The starting design is a helical minibinder of 84 residues, set against the biotin carboxyl carrier protein of bacterial acetyl-CoA carboxylase. Its first two helices and the loop between them lie across strands and loops of the target.

Target sequence: MDEGGLTEIEYETEDARIRLSRQAASAVVAAPAPGVTPAAAPPSSASASETTPEADADEGLFIFTAPMVGTFYRAAGPESDNYVEVGDSVNDESVLCILEAMKVMNEIKAECSGEITAILVKNGDPVEYGQPLFKLRQS

Starting design: GSGSSRDRKLYYYRQIKKQLLAELEYLLERLENPEEYEGYPGGKITPKEIKKRMKFFLRIMKRMLKENDDPELKKAYKKFKKAV

The binder's first helix runs past target Tyr129, Met68 and Val69 to the stretch from Glu100 to Lys103. Its loop reaches target Tyr73, Ala76 and Met105, and its second helix covers target Gly124 to Glu128. All structures and changes in binding described here are predictions, not measurements. Each mutant is compared with the parent, the best design up to that point.

G39L+P41D+G43Y+K52L falls mostly in the binder's loop. Pro41 rests on target Tyr73, Ala76 and Met105, Gly43 grazes target Pro78, and Gly39 and Lys52 have no lasting contact. The mutant underperforms in silico and cannot be placed reliably. A charge on a largely nonpolar patch may be costly, as may the loss of flexible glycines.

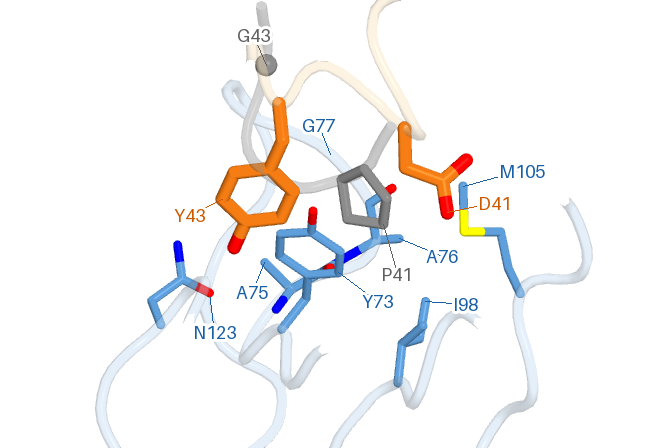
G43Y and P41D overlaid on the parent's pose near target Tyr73, Ala76 and Met105, with old side chains gray, new ones orange and target residues blue. Each close-up shows one of several predicted models, with close polar atoms joined by dashes; the discussion ignores those that don't recur across predictions.

Y26R+F56V replaces aromatic residues on both helices. Binder Tyr26 hydrogen-bonds to target Glu100 and lies against Met102 and Lys103, while Phe56 covers target Pro126, Val127 and Glu128. In silico, this mutant underperforms by a wide margin. Its position is uncertain, but neither arginine nor the small valine is likely to reproduce a ring's broad, flat contact.

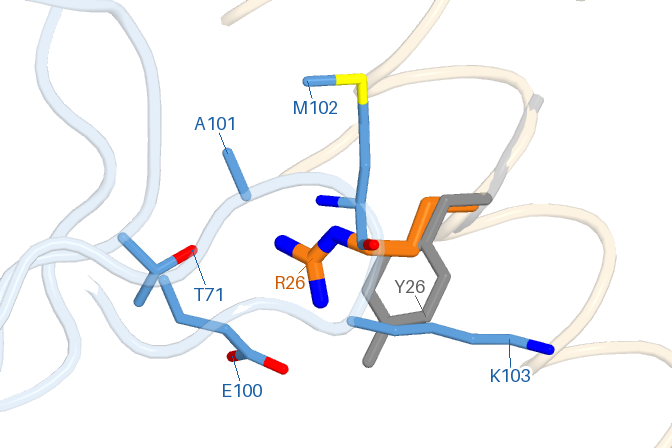
Y26R overlaid on the parent's pose beside target Glu100, Met102 and Lys103.

In R6E+Y12M+E23N+G42M, binder Arg6 starts with no stable contact, Tyr12 brushes target Tyr129, and Gly42 brushes target Tyr73. Glu23 touches target Ala101 and hydrogen-bonds to the backbone of Met102. The mutant outperforms in silico and becomes the parent. Met42 now spreads over target Tyr73, Ala76, Ile98 and Met105, and Met12 settles against target Tyr129. Asn23 keeps the Ala101 contact without the hydrogen bond, and Glu6 stays free. Added nonpolar burial is a plausible reason, though no single mutation can be credited.

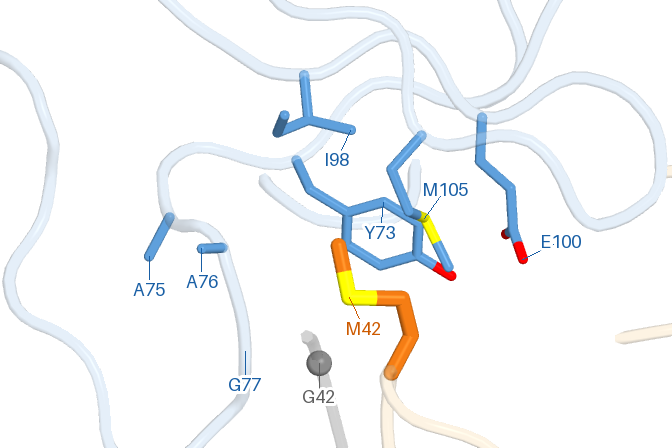
G42M near target Tyr73, Ala76, Ile98 and Met105, with the old binder overlaid on the new pose.

I60Y+R63M changes the binder residues that meet target Glu128: Ile60 leans on it and Arg63 forms a salt bridge with it. The mutant underperforms severely in silico. No dependable pose emerges, but methionine cannot pair with a carboxylate, and tyrosine may be too large for the isoleucine's place.

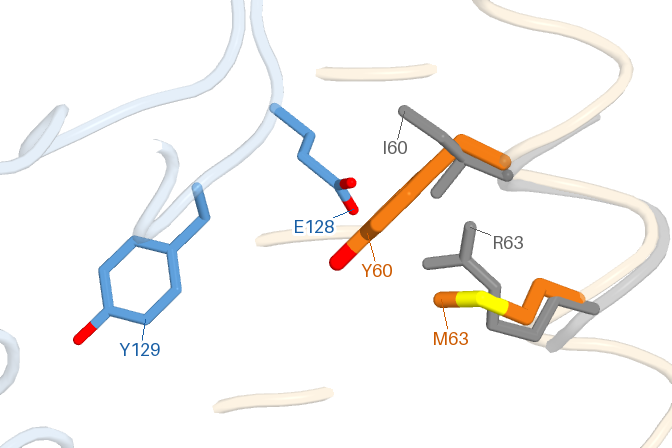
I60Y and R63M overlaid on the parent's pose by target Glu128 and Tyr129.

Q19F+F57M acts around target Val69. Binder Gln19 lies against Met68 and Val69 and hydrogen-bonds to the Val69 backbone, while Phe57 sits on target Val69, Gly70 and Pro126. The pair underperforms heavily in silico, leaving the binding mode unresolved. Phenylalanine cannot supply the amide's hydrogen bond, and methionine may cover the flat glycine and proline surface less well than a ring.

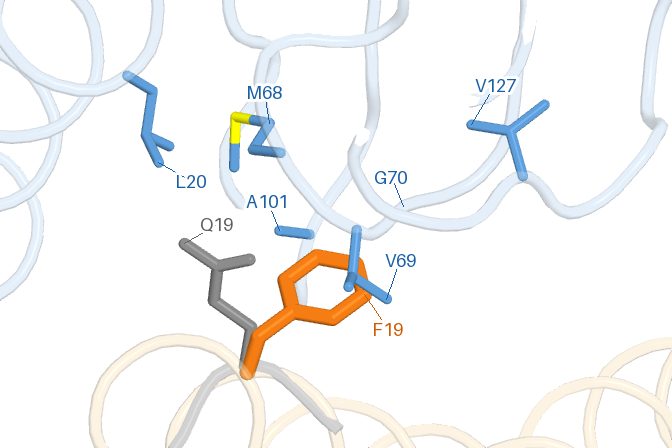
Q19F overlaid on the parent's pose beside target Met68, Val69 and Gly70.

Y11L+N23T+Y40F+F57L also replaces binder Phe57, along with Asn23 on target Ala101, Tyr40 on target Lys103, and Tyr11, which has no steady partner. It underperforms badly in silico, with no trustworthy placement. Losing the ring at position 57 is again a possible cause, although the other mutations cloud the matter.

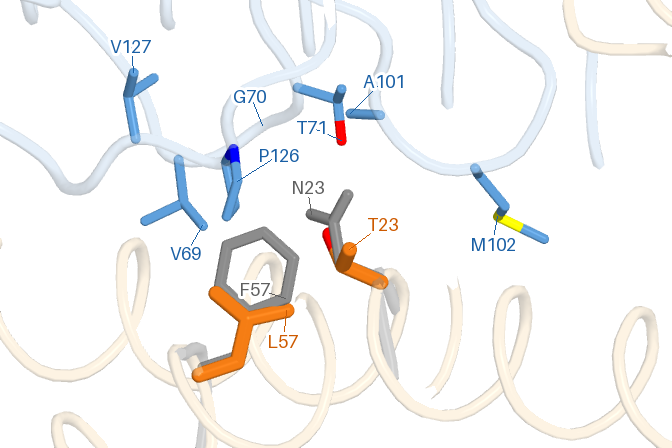
F57L and N23T overlaid on the parent's pose near target Val69, Gly70, Ala101 and Pro126.

K52R exchanges one positive side chain for another where binder Lys52 makes no lasting contact. The mutant outperforms in silico and is carried forward. Arg52 forms a salt bridge with target Asp125 and a hydrogen bond to the Gly124 backbone. Here the gain belongs to one mutation, probably because the longer arginine, with its broad guanidinium group, can engage both partners at once.

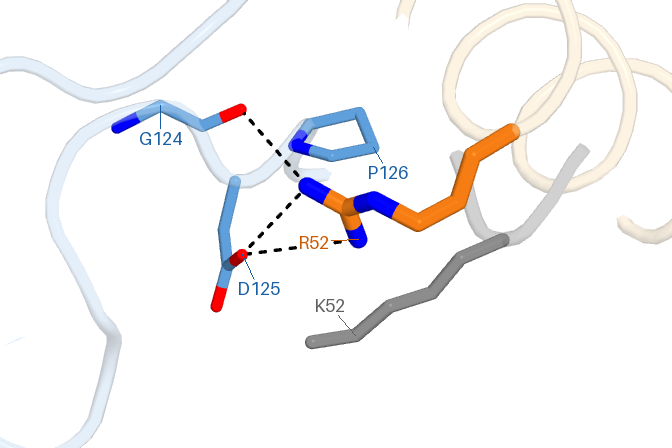
K52R beside target Gly124, Asp125 and Pro126.

K18Y+Y26F+R52I+R53Q replaces that arginine, the uninvolved Lys18, and Tyr26, which bonds to target Glu100. It also replaces binder Arg53, which lies on target Thr71, Gly124 and Pro126 and hydrogen-bonds to Tyr73 and the Gly124 backbone. The mutant greatly underperforms in silico. The binder shifts, Phe26 retains only target Lys103, Gln53 retains only Pro126, and Tyr18 and Ile52 find no partner. The loss of polar anchors on both helices likely explains the drop.

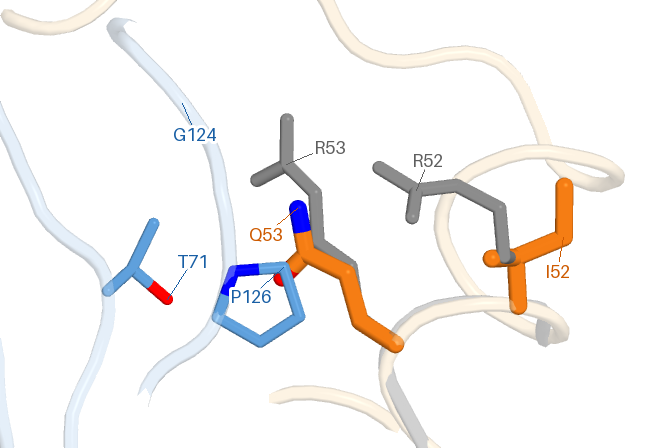
R53Q and R52I near target Thr71, Gly124 and Pro126, with the old binder overlaid on the new pose.

P41K+F56Y alters binder Pro41, by now only skimming target Gly77 and Pro78, and Phe56, on target Pro126 to Glu128. In silico it underperforms sharply, and no clear pose is found. The added hydroxyl may fit poorly, or the loop may depend on proline's rigidity.

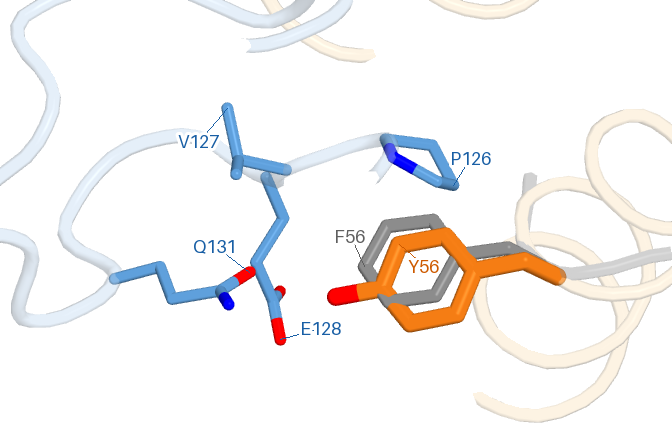
F56Y overlaid on the parent's pose near target Pro126, Val127, Glu128 and Gln131.

A22Y+Y26R+M42H+F57Q touches both helices and the loop. Binder Ala22 meets target Met102, Tyr26 holds Glu100, Met42 covers the patch around Ile98, and Phe57 covers Gly70 and its neighbors. The combination underperforms markedly in silico and has no credible placement. Polar groups replace well-seated nonpolar surfaces, and a tyrosine at position 22 may crowd target Met102.

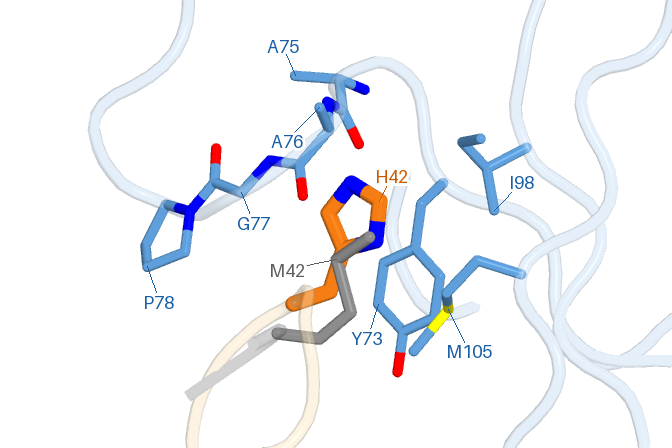
M42H overlaid on the parent's pose among target Tyr73, Ala76, Ile98 and Met105.

For N23Y+Y40E+E49A+R53H, binder Asn23 starts on target Ala101, Glu49 grazes Gly124, and Arg53 bridges Tyr73 and Gly124. Binder Tyr40 now hydrogen-bonds to target Glu100 and the Lys103 backbone and touches Met105. This mutant underperforms by a long way in silico. In a shifted pose, Tyr23 gains contacts with target Gly70, Thr71 and Met102, while Ala49 has none. His53 bonds to target Thr71 and Gly124 but not Tyr73. Glu40 sits close to target Glu100, and that repulsion may help outweigh the new contacts.

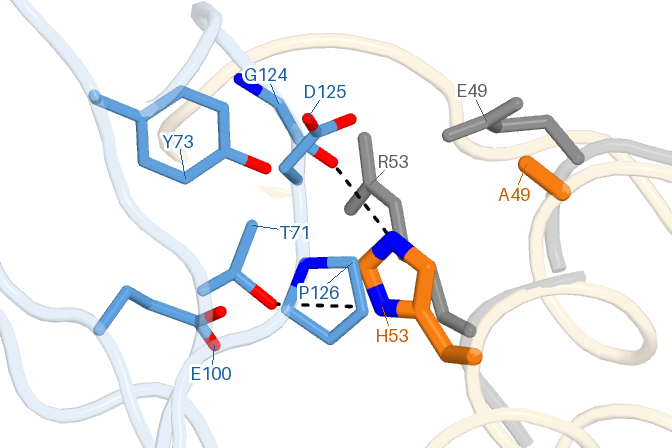
R53H and E49A near target Thr71, Tyr73 and Gly124.

S5P+K18P+E35K+Y40A removes the same Tyr40 side chain and changes binder Ser5, Lys18 and Glu35, none of which holds the target. The mutant performs on a par with the parent in silico and is not kept. None of the new residues engages the target, and binder Tyr26 loses touch with target Met102. Despite its hydrogen bonds, Tyr40 appears dispensable.

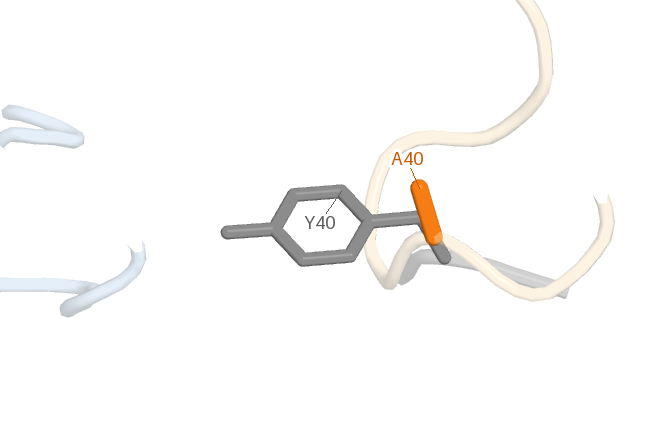
Y40A, with the old binder overlaid on the new pose and no target residue near enough to draw.

Y40K+M42I+R63Y+L73Q changes binder Tyr40 beside target Glu100, Met42 on the Ile98 patch, Arg63 paired with Glu128, and Leu73, which sits away from the target in the third helix. In silico it underperforms substantially, without a reliable pose. Since position 40 tolerates alanine, likelier causes include the forfeited salt bridge and the shorter, branched side chain at position 42.

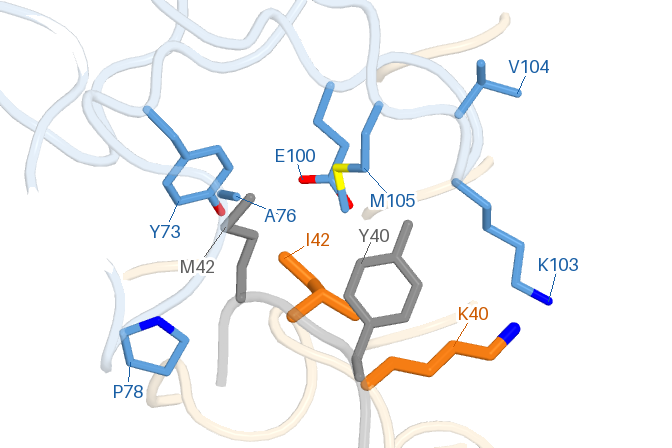
M42I and Y40K overlaid on the parent's pose near target Tyr73, Glu100, Lys103 and Met105.

I16V+L21Y+R30E+R63K replaces binder Ile16, on target Tyr129, and Arg63, on target Glu128, together with Leu21 and Arg30, which have no steady contact in this parent. The mutant underperforms considerably in silico. Lys63 keeps the salt bridge, Val16 touches target Val69 and Tyr129, and Tyr21 and Glu30 remain free. However, the binder moves, losing contacts of its Tyr26, Tyr37 and Met42 with target Met102, Lys103 and Ala76, respectively. The contacts do not reveal which mutation is responsible.

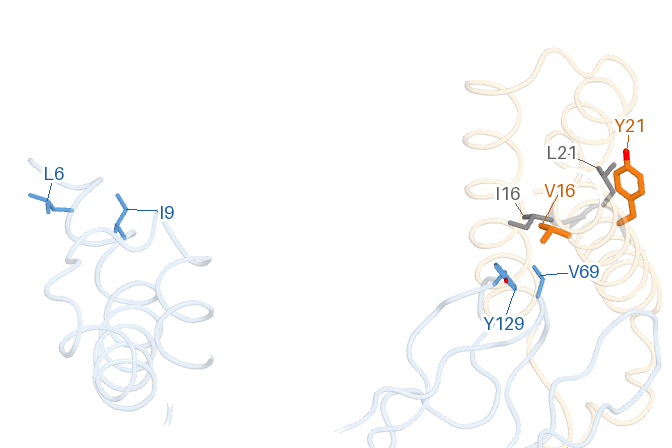
I16V and L21Y, with target Val69 and Tyr129 among the residues drawn.

L20S+Y26F+R30Q+R53K involves binder Leu20, which brushes target Val69, the unpaired Arg30, and Tyr26 and Arg53, bonded to target Glu100, Tyr73 and Gly124. The result underperforms steeply in silico. Ser20 and Gln30 change little locally, but the pose shifts. Phe26 cannot hydrogen-bond to target Glu100, Lys53 reaches Gly124 and Pro126 but not Tyr73, and Arg52 loses its backbone bond. Ring shape and positive charge alone seem insufficient at positions 26 and 53.

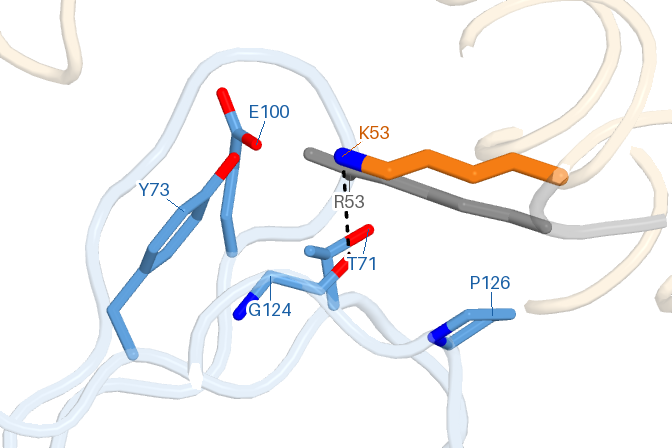
R53K near target Thr71, Tyr73, Gly124 and Pro126.

A22G+G39D trims binder Ala22, which touches target Met102, and puts a charge at Gly39, which has no stable contact. The mutant outperforms in silico and becomes the parent. Gly22 only grazes target Met102, and Asp39 finds no partner, so the contacts leave this gain unexplained.

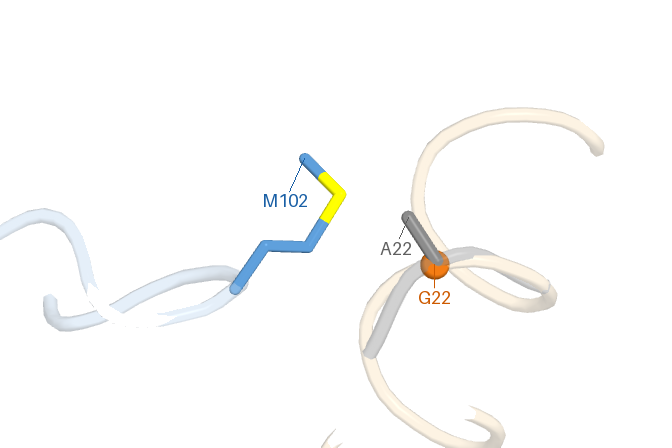
A22G beside target Met102, with the old binder overlaid on the new pose.

In Q15I+E29D+Y40A+P71E, binder Glu29 starts in a salt bridge with target Lys103, and Tyr40 bonds to Glu100 and touches Met105. Binder Gln15 and Pro71 make no lasting contact. In silico the mutant outperforms the parent, and it is kept. None of the new residues holds the target, and binder Tyr37 lets go of Lys103, while Pro41 comes to rest on target Met105. The loop may settle better, but the contacts offer no firm explanation.

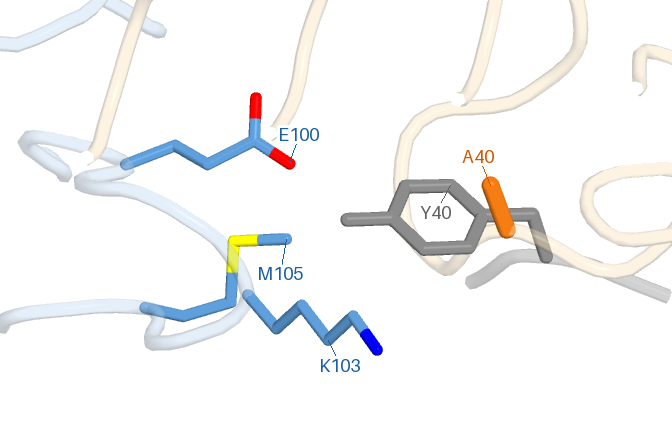
Y40A near target Glu100, Lys103 and Met105.

This mutant is the best design overall. It carries R6E+Y12M+Q15I+A22G+E23N+E29D+G39D+Y40A+G42M+K52R+P71E, far outperforms the starting design in silico, and has a confidently predicted interface.

Final design: GSGSSEDRKLYMYRIIKKQLLGNLEYLLDRLENPEEYEDAPMGKITPKEIKRRMKFFLRIMKRMLKENDDEELKKAYKKFKKAV

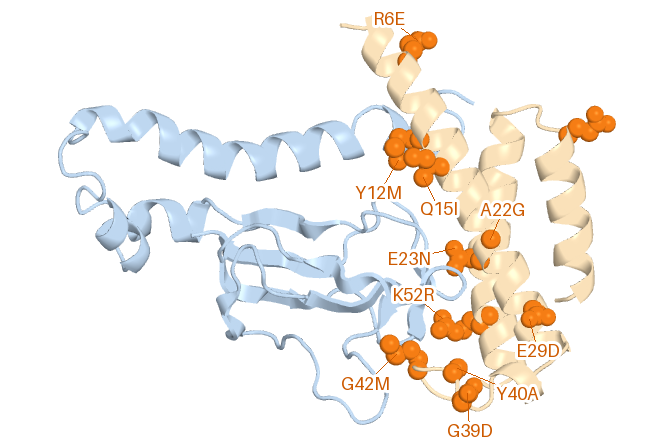
The final complex, with the target pale blue, the binder pale orange and side chains that differ from the start as orange spheres.

The predictions favor a binder that combines nonpolar cover with precisely placed polar groups. On the first helix, that means hydrophobic Met12 and Ile16 against target Tyr129, the Gln19 amide at the Val69 backbone, a compact Asn23 on Ala101, and the Tyr26 hydroxyl at Glu100. In the loop, it means Pro41 and a long, flexible Met42 over the patch around target Met105. On the second helix, it means Arg52 and Arg53 at target Asp125, Gly124 and Tyr73, phenylalanines at positions 56 and 57 around Pro126, and Ile60 and Arg63 at Glu128. Only Arg52 is tested alone, so the other preferences are inferred from combined changes.

The predictions argue against replacing those rings and arginines, even with close relatives, against polar groups on the nonpolar patches, and against an acid at binder position 40 beside target Glu100. Small side chains suffice at binder positions 22 and 40, where preserving every contact does not appear necessary.